# Reshaping a nanobody against Ribonuclease 3

Ribonuclease 3 is an enzyme that cleaves double-stranded RNA. The site considered here is formed mainly by two helices and the loops that follow them.

Target sequence: MNHQLPSKAVIESIVGTKIDPRKLTLYQRAFCHKSCLKEYPHIGSSYETLEFIGDSVLGFIITRWLFDRYEARQEGFLTKARTKLVRHEMLSSIASKLGLQHHVLMDQKGLSHGWNNNPKILEDVFESLVGALYLDLGLVSAKTWILSLYENPYYVDLSVIECDDNWKDHAMRYCQTLKHELPEYRVVSHIDGDFTIDIYIDGKLGGRGIARSKKQAEQLAAKDFFVRYLATHKI

Starting nanobody: QVQLQESGGGLVQPGGSLRLSCAASGDVSSIAQMGWYRQSPGKQRELVATIWSSGITNHVYSVKGRFTISRENAKNAWYLQMNSLKPEDTGVYYCHALTLGAPSSWGQGTQVTVSS

Folding the sequences together gives this model.
């Protein structure tokens, strides 16, 4: 497994498309840590420059996807969402679920220390594979693969971009779009360390949140408004 | 939009076989990938197998050689042939349709129970 270059079939099962045998070395390179280059001289280079271009391709694809998906949201939301979707924790989680740790090539010292499971290396290999796919088949093919992961709840839980800050911003934008006054948050109680906060939308009680901090309770109140709104309104 | 309906689950003895079916309706041409997932009692939903519109399949290690995902284009149907079933294969099996640029779709699930 980690002692052999990944086969064409293995790579194809990961990226979901047929690979021209003449391009196989490009994809195999995406798995090669620099510590193994002496063993595989025909590969020529480690994954590092593939990672370099792959990082940009991934960032562009996710940026464009967020732009299209959330057209009613402000730039601040889009920037925070992108950060959460391409940060180290996200990319290493995706790489692990793809099983990339089983195909990373490195020297025996690295393998004995478990560095093929190192989150930074897994992130780099994922980005390198994006780079290889882009260089071989272009942006549309890279986008297809990337979105097949990000739009699949098994790989990516999109609730992470619906964090506390998102709900208050969403409530503000909802009111601005409808030309209402901004949302009003009122503290109902602060008992045993818990803040209970109500949100008012257009003067009416819209939701309630309870949390250890005012900011978190406000986020939960805003979230509660949208949950109640969706339960009682079409689309 | 794509609507999915699973069938073919049931009770079977260890070593037995079942064939799960997933019938799709709606905008079926938009499906980039179909998958079978399962959820065992007390566990998270896990991937079992996928098939891309290209025909490329992937099966997780625990089911390789025993399970086969396939598609019948004429019927807009996808299958999971499950052979040599084990008690650990018990769970609710879901089909999943990935449509790029639109929300993905899940079926309602079909129960598979492997027990003496």
């Amino acid at each position: 497994m980690n002692h052999q270059l990944p086969s064409k079939a293995v790579i194809e099962s990961i990226v979901g498309t047929k690979i021209d045998p003449r391009k196989l070395t490009l994809y195999q390179r995406a798995f090669c840590h620099k510590s193994c280059l002496k063993e595989y001289p025909h590969i020529g280079s480690s994954y590092e420059t593939l990672e370099f271009i792959g990082d940009s391709v991934l960032g562009f694809i996710i940026t464009r996807w967020l732009f299209d998906r959330y057209e009613a949201r402000q730039e601040g939301f889009l920037t925070k969402a992108r950060t959460k979707l391409v940060r180290h924790e996200m990319l290493s989680s995706i790489a692990s679920k793809l099983g990339l740790q089983h195909h990373v090539l490195m020297d025996q010292k690295g393998l004995s220390h478990g560095w093929n499971n190192n989150p930074k290396i897994l992130e780099d290999v994922f980005e390198s594979l994006v780079g290889a796919l882009y260089l071989d088949l272009g942006l549309v093919s890279a986008k297809t693969w990337i979105l097949s992961l990000y739009e699949n709840p098994y790989y990516v839980d999109l609730s992470v971009i619906e964090c506390d800050d998102n709900w208050k911003d969403h409530a503000m934008r909802y009111c601005q779009t409808l030309k209402h006054e901004l949302p009003e948050y009122r503290v109902v109680s602060h008992i045993d360390g818990d803040f209970t906060i109500d949100i008012y939308i257009d003067g009416k009680l819209g939701g309630r949140g309870i949390a250890r901090s005012k900011k978190q309770a406000e986020q939960l109140a805003a979230k509660d408004f949208f949950v109640r709104y969706l339960a009682t309104h079409k689309i | 939009q794509v609507q999915l309906q699973e069938s073919g689950g049931g009770l079977v003895q260890p070593g037995g076989s079942l064939r799960l079916s997933c019938a799709a309706s709606g905008d079926v041409s938009s499906i980039a990938q179909m998958g079978w997932y399962r959820q065992s009692p007390g566990k998270q939903r896990e991937l079992v197998a996928t098939i891309w519109s290209s025909g490329i399949t992937n099966h997780v290690y625990s089911v390789k050689g025993r399970f086969t995902i396939s598609r019948e284009n004429a019927k807009n149907a996808w299958y999971l042939q499950m052979n040599s079933l084990k008690p650990e294969d018990t769970g609710v099996y879901y089909c999943h349709a990935l449509t790029l640029g639109a929300p993905s779709s899940w079926g309602q699930g079909t129960q598979v129970t492997v027990s003496s």

Every structure here is computed, and every effect comes from a model's assessment of the interface rather than from measurement. Numbering is sequential along each chain, not by an antibody scheme.

In the starting nanobody, CDR2 lies against target residues E12 to K18 and reaches W145 and S148. CDR3 follows the target helix from T144 to E151, while framework residues Y37 and L47 meet the target's N152–Y154 loop. Each candidate is built on the baseline, the best design so far.

## T99→L, L100→M, A102→L

These CDR3 substitutions are predicted to destabilize binding. L100 rests on target T144 and L147, whereas methionine keeps only L147. Neither new leucine gains a contact, so the added hydrophobic surface seems to go unused. The starting design remains the baseline.

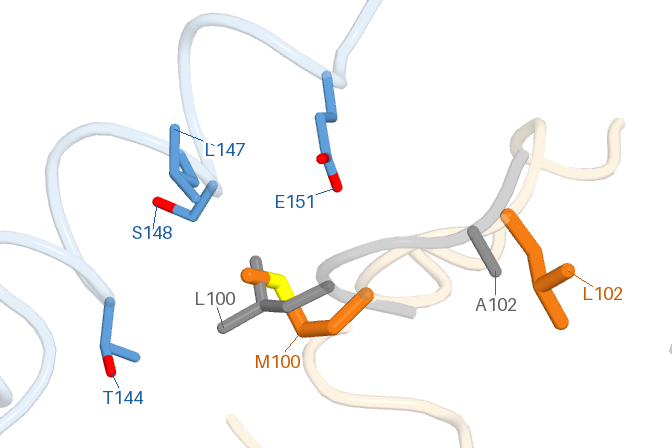
L100→M and A102→L, with old side chains gray, new ones orange, and target T144, L147, S148 and E151 blue. Here and below, any dashes link polar atoms that lie close in one sampled model; the text goes by what most predictions agree on, which may be fewer bonds.

## M34→I, L98→F, L100→V

This set is expected to make the nanobody a tighter binder than the baseline. In CDR3, F98 keeps leucine's contacts with target S148 and E151 and adds L147, while the shorter V100 retains only T144. The ring may be taking over the job of covering hydrophobic L147.

Position 34, in CDR1, makes no lasting target contact before or after. Binder N58 loses its packing against target S13, and binder G101 its backbone hydrogen bond to target E151. No substitution can be credited alone, and all three enter the baseline.

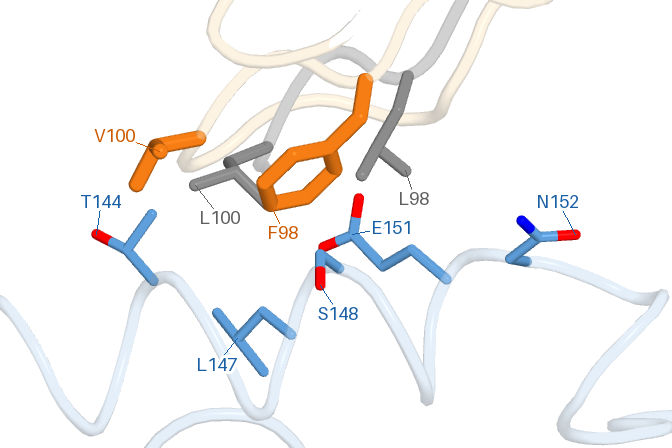
L98→F and L100→V beside target T144, L147, S148 and E151.

## I56→L, T57→I, V100→I

In modelled binding, this candidate is far inferior to the baseline. In CDR2, I56 spans target E12, G16, T17 and K18, but leucine misses K18. Position 57 still only grazes target S13, and I100 loses valine's contact with target T144.

Binder S54 also loses its hydrogen bond to the target's G16 backbone, although binder H96 gains one to the E151 backbone. Even conservative substitutions can apparently upset the fit.

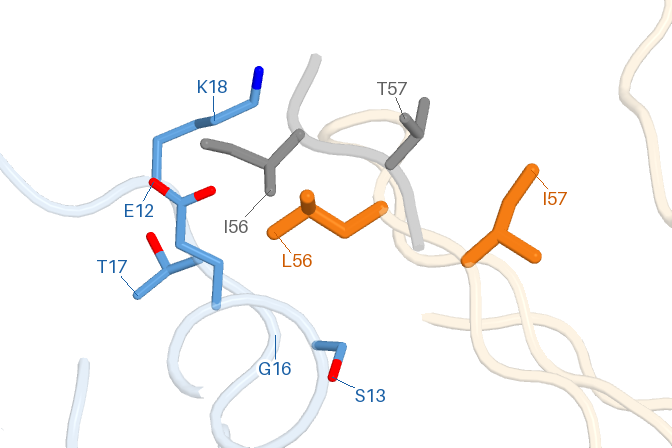
I56→L and T57→I beside target E12, S13, G16, T17 and K18.

## I56→P, N58→D, F98→R

The predicted verdict is a severely impaired binder. The candidate cannot be placed reliably on the target, so its contacts are unknown. Proline may distort CDR2 where I56 lay, and arginine brings a charge to the position covering target L147.

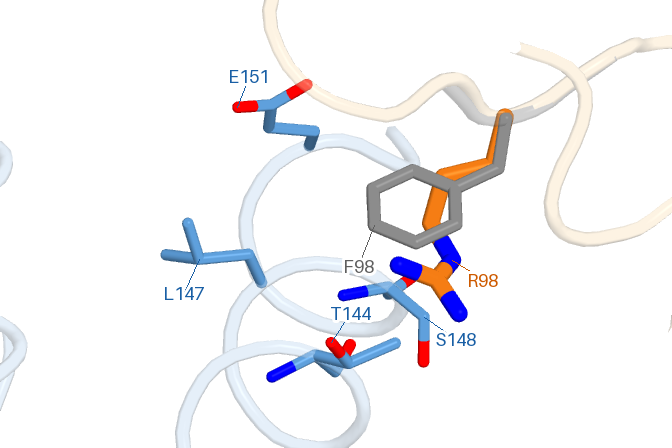
F98→R overlaid on the baseline pose, near target T144, L147, S148 and E151.

## F98→E, T99→Y, A102→L

These changes are computed to be strongly destabilizing for binding, and no dependable complex emerges. Binder T99 and A102 only brush target E151, but F98 lies against it. A glutamate there would plausibly repel E151 while giving up the ring's packing.

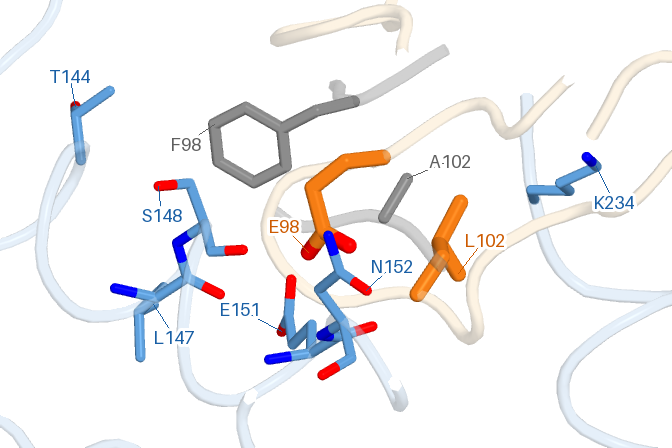
F98→E and A102→L with target T144, L147, S148 and E151.

## N58→S, T99→S, G101→D

The prediction for this trio is tighter binding than the baseline. In CDR3, G101 has no stable partner, whereas D101 forms a salt bridge with target K143. Binder V100 now leans on that lysine too.

The serines, like their predecessors, only skim target S13 and E151. The new charge pair is therefore the likeliest explanation, though it is not tested alone. All three substitutions are carried forward.

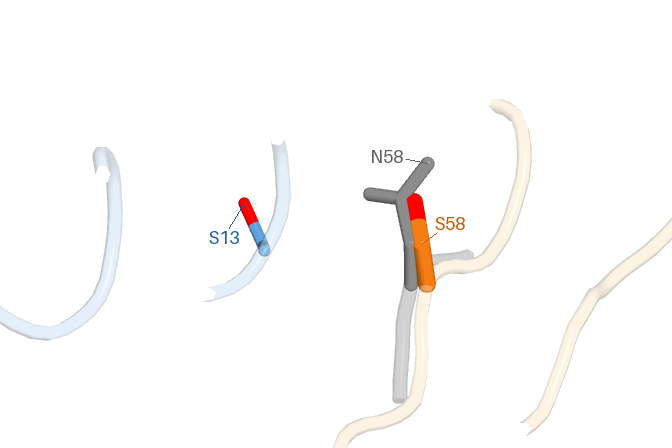
N58→S beside target S13.

## S58→G, F98→I, S104→L

This combination is expected to bind much less well than the new baseline, and its placement is uncertain. Baseline F98 covers target T144, L147, S148 and E151, a stretch that compact isoleucine may not span. The two replaced serines make little contact, though glycine could loosen CDR2.

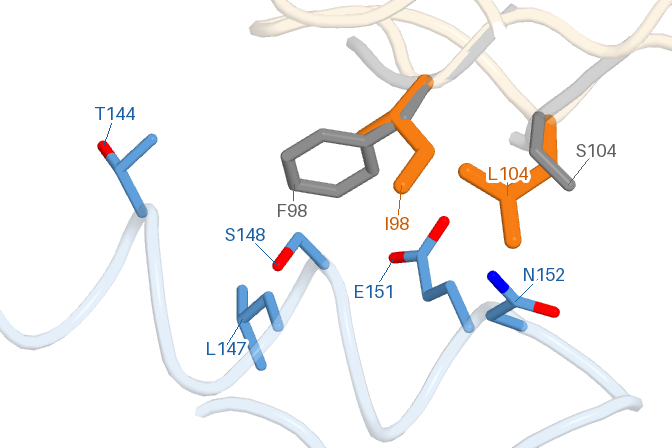
F98→I and S104→L overlaid on the baseline pose, near target L147, S148, E151 and N152.

## F98→L, S99→T, V100→L

Restoring these three starting residues gives a greatly impaired binder in the prediction, with no trustworthy pose. Both leucines contact the helix in the starting design, so context seems to matter. Perhaps D101 needs its F98 and V100 neighbours in order to sit well against target K143.

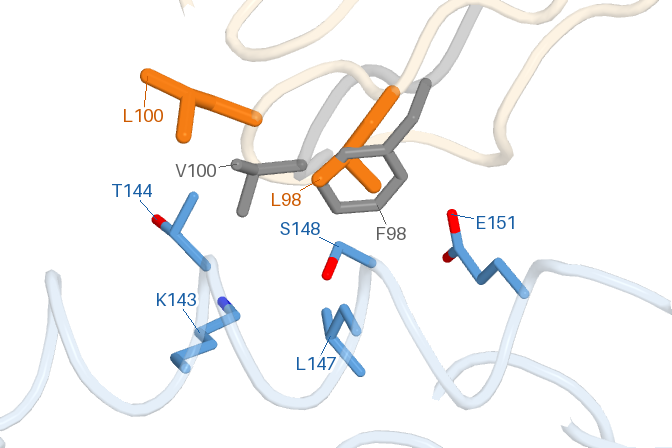
F98→L and V100→L with target K143, T144, L147 and E151.

## W52→Y, S58→R, A102→L

The modelled effect on binding is sharply destabilizing. In CDR2, W52 bridges both halves of the site, touching target G16, W145 and S148. Tyrosine keeps G16 and hydrogen-bonds to the target's S13 backbone, but lets go of the other two.

Binder R58 meets S13 and hydrogen-bonds to the backbone of the target's own L98. Binder position 102 stays marginal, and V100 loses target K143. The new hydrogen bonds apparently cannot repay the lost packing.

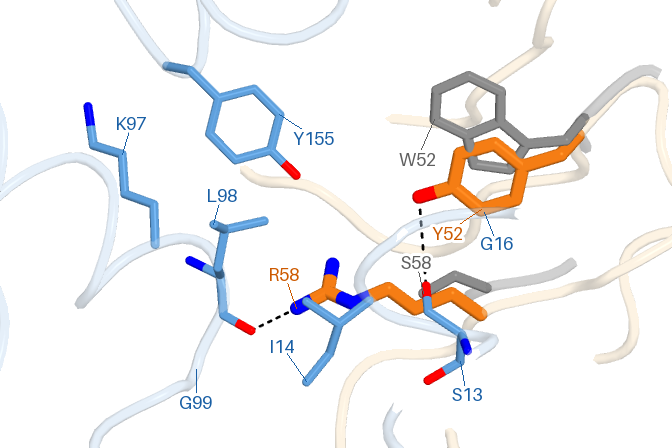
W52→Y and S58→R with target S13, G16 and L98.

## A32→G, I56→K, T57→A

A far looser binder is predicted, with no reliable arrangement on the target. Binder A32, in CDR1, and T57 are peripheral. Lysine at 56, however, would put a positive charge beside target K18, which may outweigh any attraction to E12.

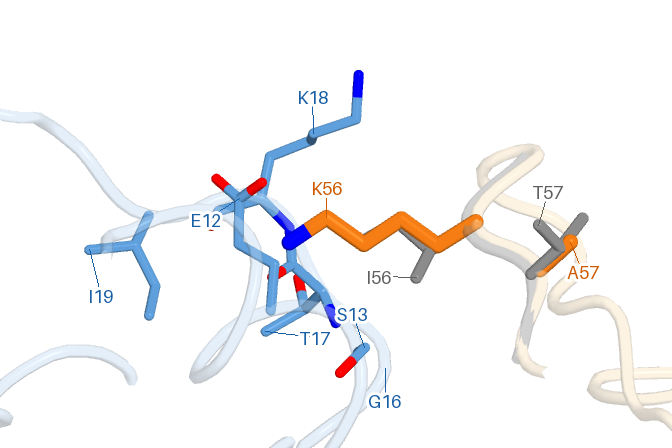
I56→K and T57→A overlaid on the baseline pose, near target E12, G16, T17 and K18.

## A32→T, I56→P, F98→L

In computed binding, this candidate falls far below the baseline, and its contacts cannot be assigned. A32 scarcely reaches target T144, but I56 and F98 each cover one half of the site, so replacing both plausibly disturbs the two halves at once.

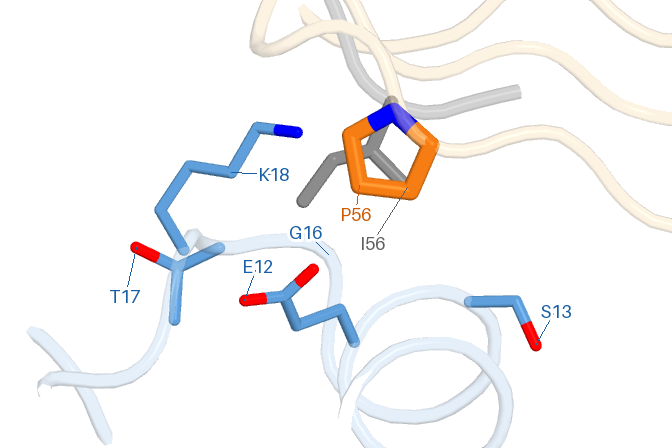
I56→P with target E12, G16, T17 and K18.

## S58→D, F98→Y, V100→I

The model's verdict is a badly impaired binder without a settled pose. Tyrosine adds a hydroxyl that may lack a partner, isoleucine adds bulk beside target K143 and T144, and aspartate adds charge near target S13. The contacts cannot tell us which matters.

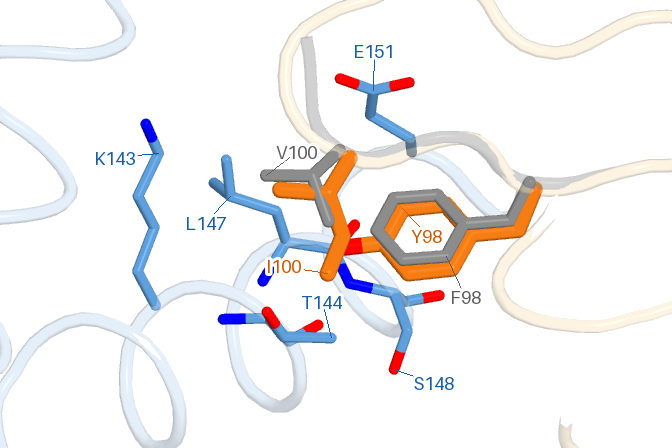
F98→Y and V100→I overlaid on the baseline pose, near target K143, T144, L147 and E151.

## W52→L, S99→R, S104→D

These substitutions are predicted to destabilize binding heavily, leaving the complex undefined. Leucine is probably too small to bridge target G16 and W145 as tryptophan does, and D104 may be repelled by target E151.

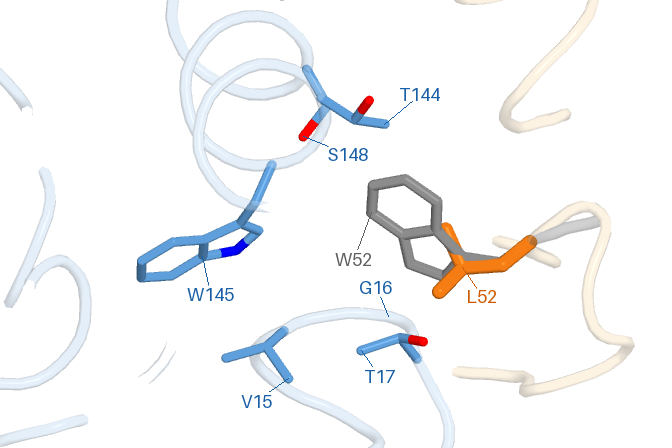
W52→L overlaid on the baseline pose, near target G16, W145 and S148.

## S58→Y, F98→W, S99→R

This candidate is expected to bind about as tightly as the baseline. W98 still covers target T144, L147 and S148 and hydrogen-bonds to E151. Y58 settles against target S13, while R99 hardly reaches E151.

Elsewhere, binder W52 trades target W145 for T144, S54 loses its bond to target G16, and V100 leaves target K143. Gains and losses appear to cancel, and the baseline stands.

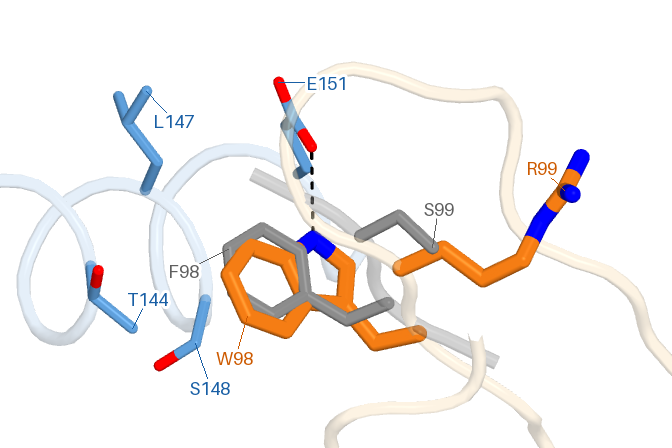
F98→W and S99→R beside target T144, L147, S148 and E151.

## The resulting design

The best design carries M34→I, N58→S, L98→F, T99→S, L100→V and G101→D. It is predicted to bind far better than the start, with moderate confidence in the modelled interface.

Final nanobody: QVQLQESGGGLVQPGGSLRLSCAASGDVSSIAQIGWYRQSPGKQRELVATIWSSGITSHVYSVKGRFTISRENAKNAWYLQMNSLKPEDTGVYYCHAFSVDAPSSWGQGTQVTVSS

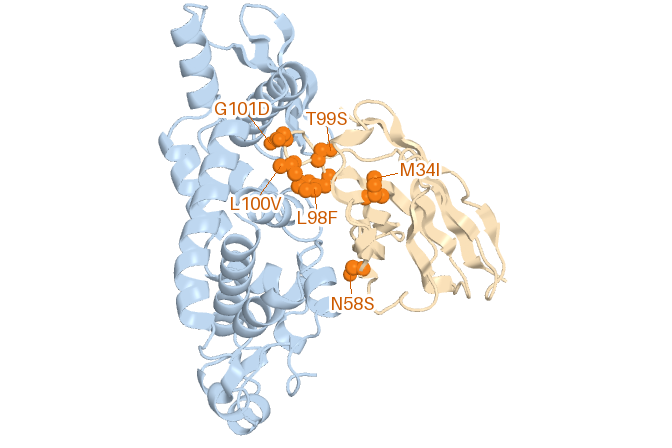
The final complex, with the target pale blue, the binder pale orange and substituted side chains as orange spheres.

## What this target wants

In CDR2, the predictions favor a broad tryptophan at 52 to bridge the site, S54 to hydrogen-bond with the target's G16 backbone, and isoleucine at 56 against target E12 and G16–K18.

In CDR3, they favor phenylalanine at 98 over the target helix, compact valine at 100, and aspartate at 101 opposite target K143. Tryptophan at 98 is tolerated in one combination, but the tyrosine candidate shows that a ring is no guarantee. Framework Y37, L47 and W106 hold the target's N152–Y154 loop.

The predictions disfavor candidates that shrink W52, replace I56, or exchange F98 for a charged or aliphatic residue. Because the substitutions come in groups, each of these preferences remains an inference.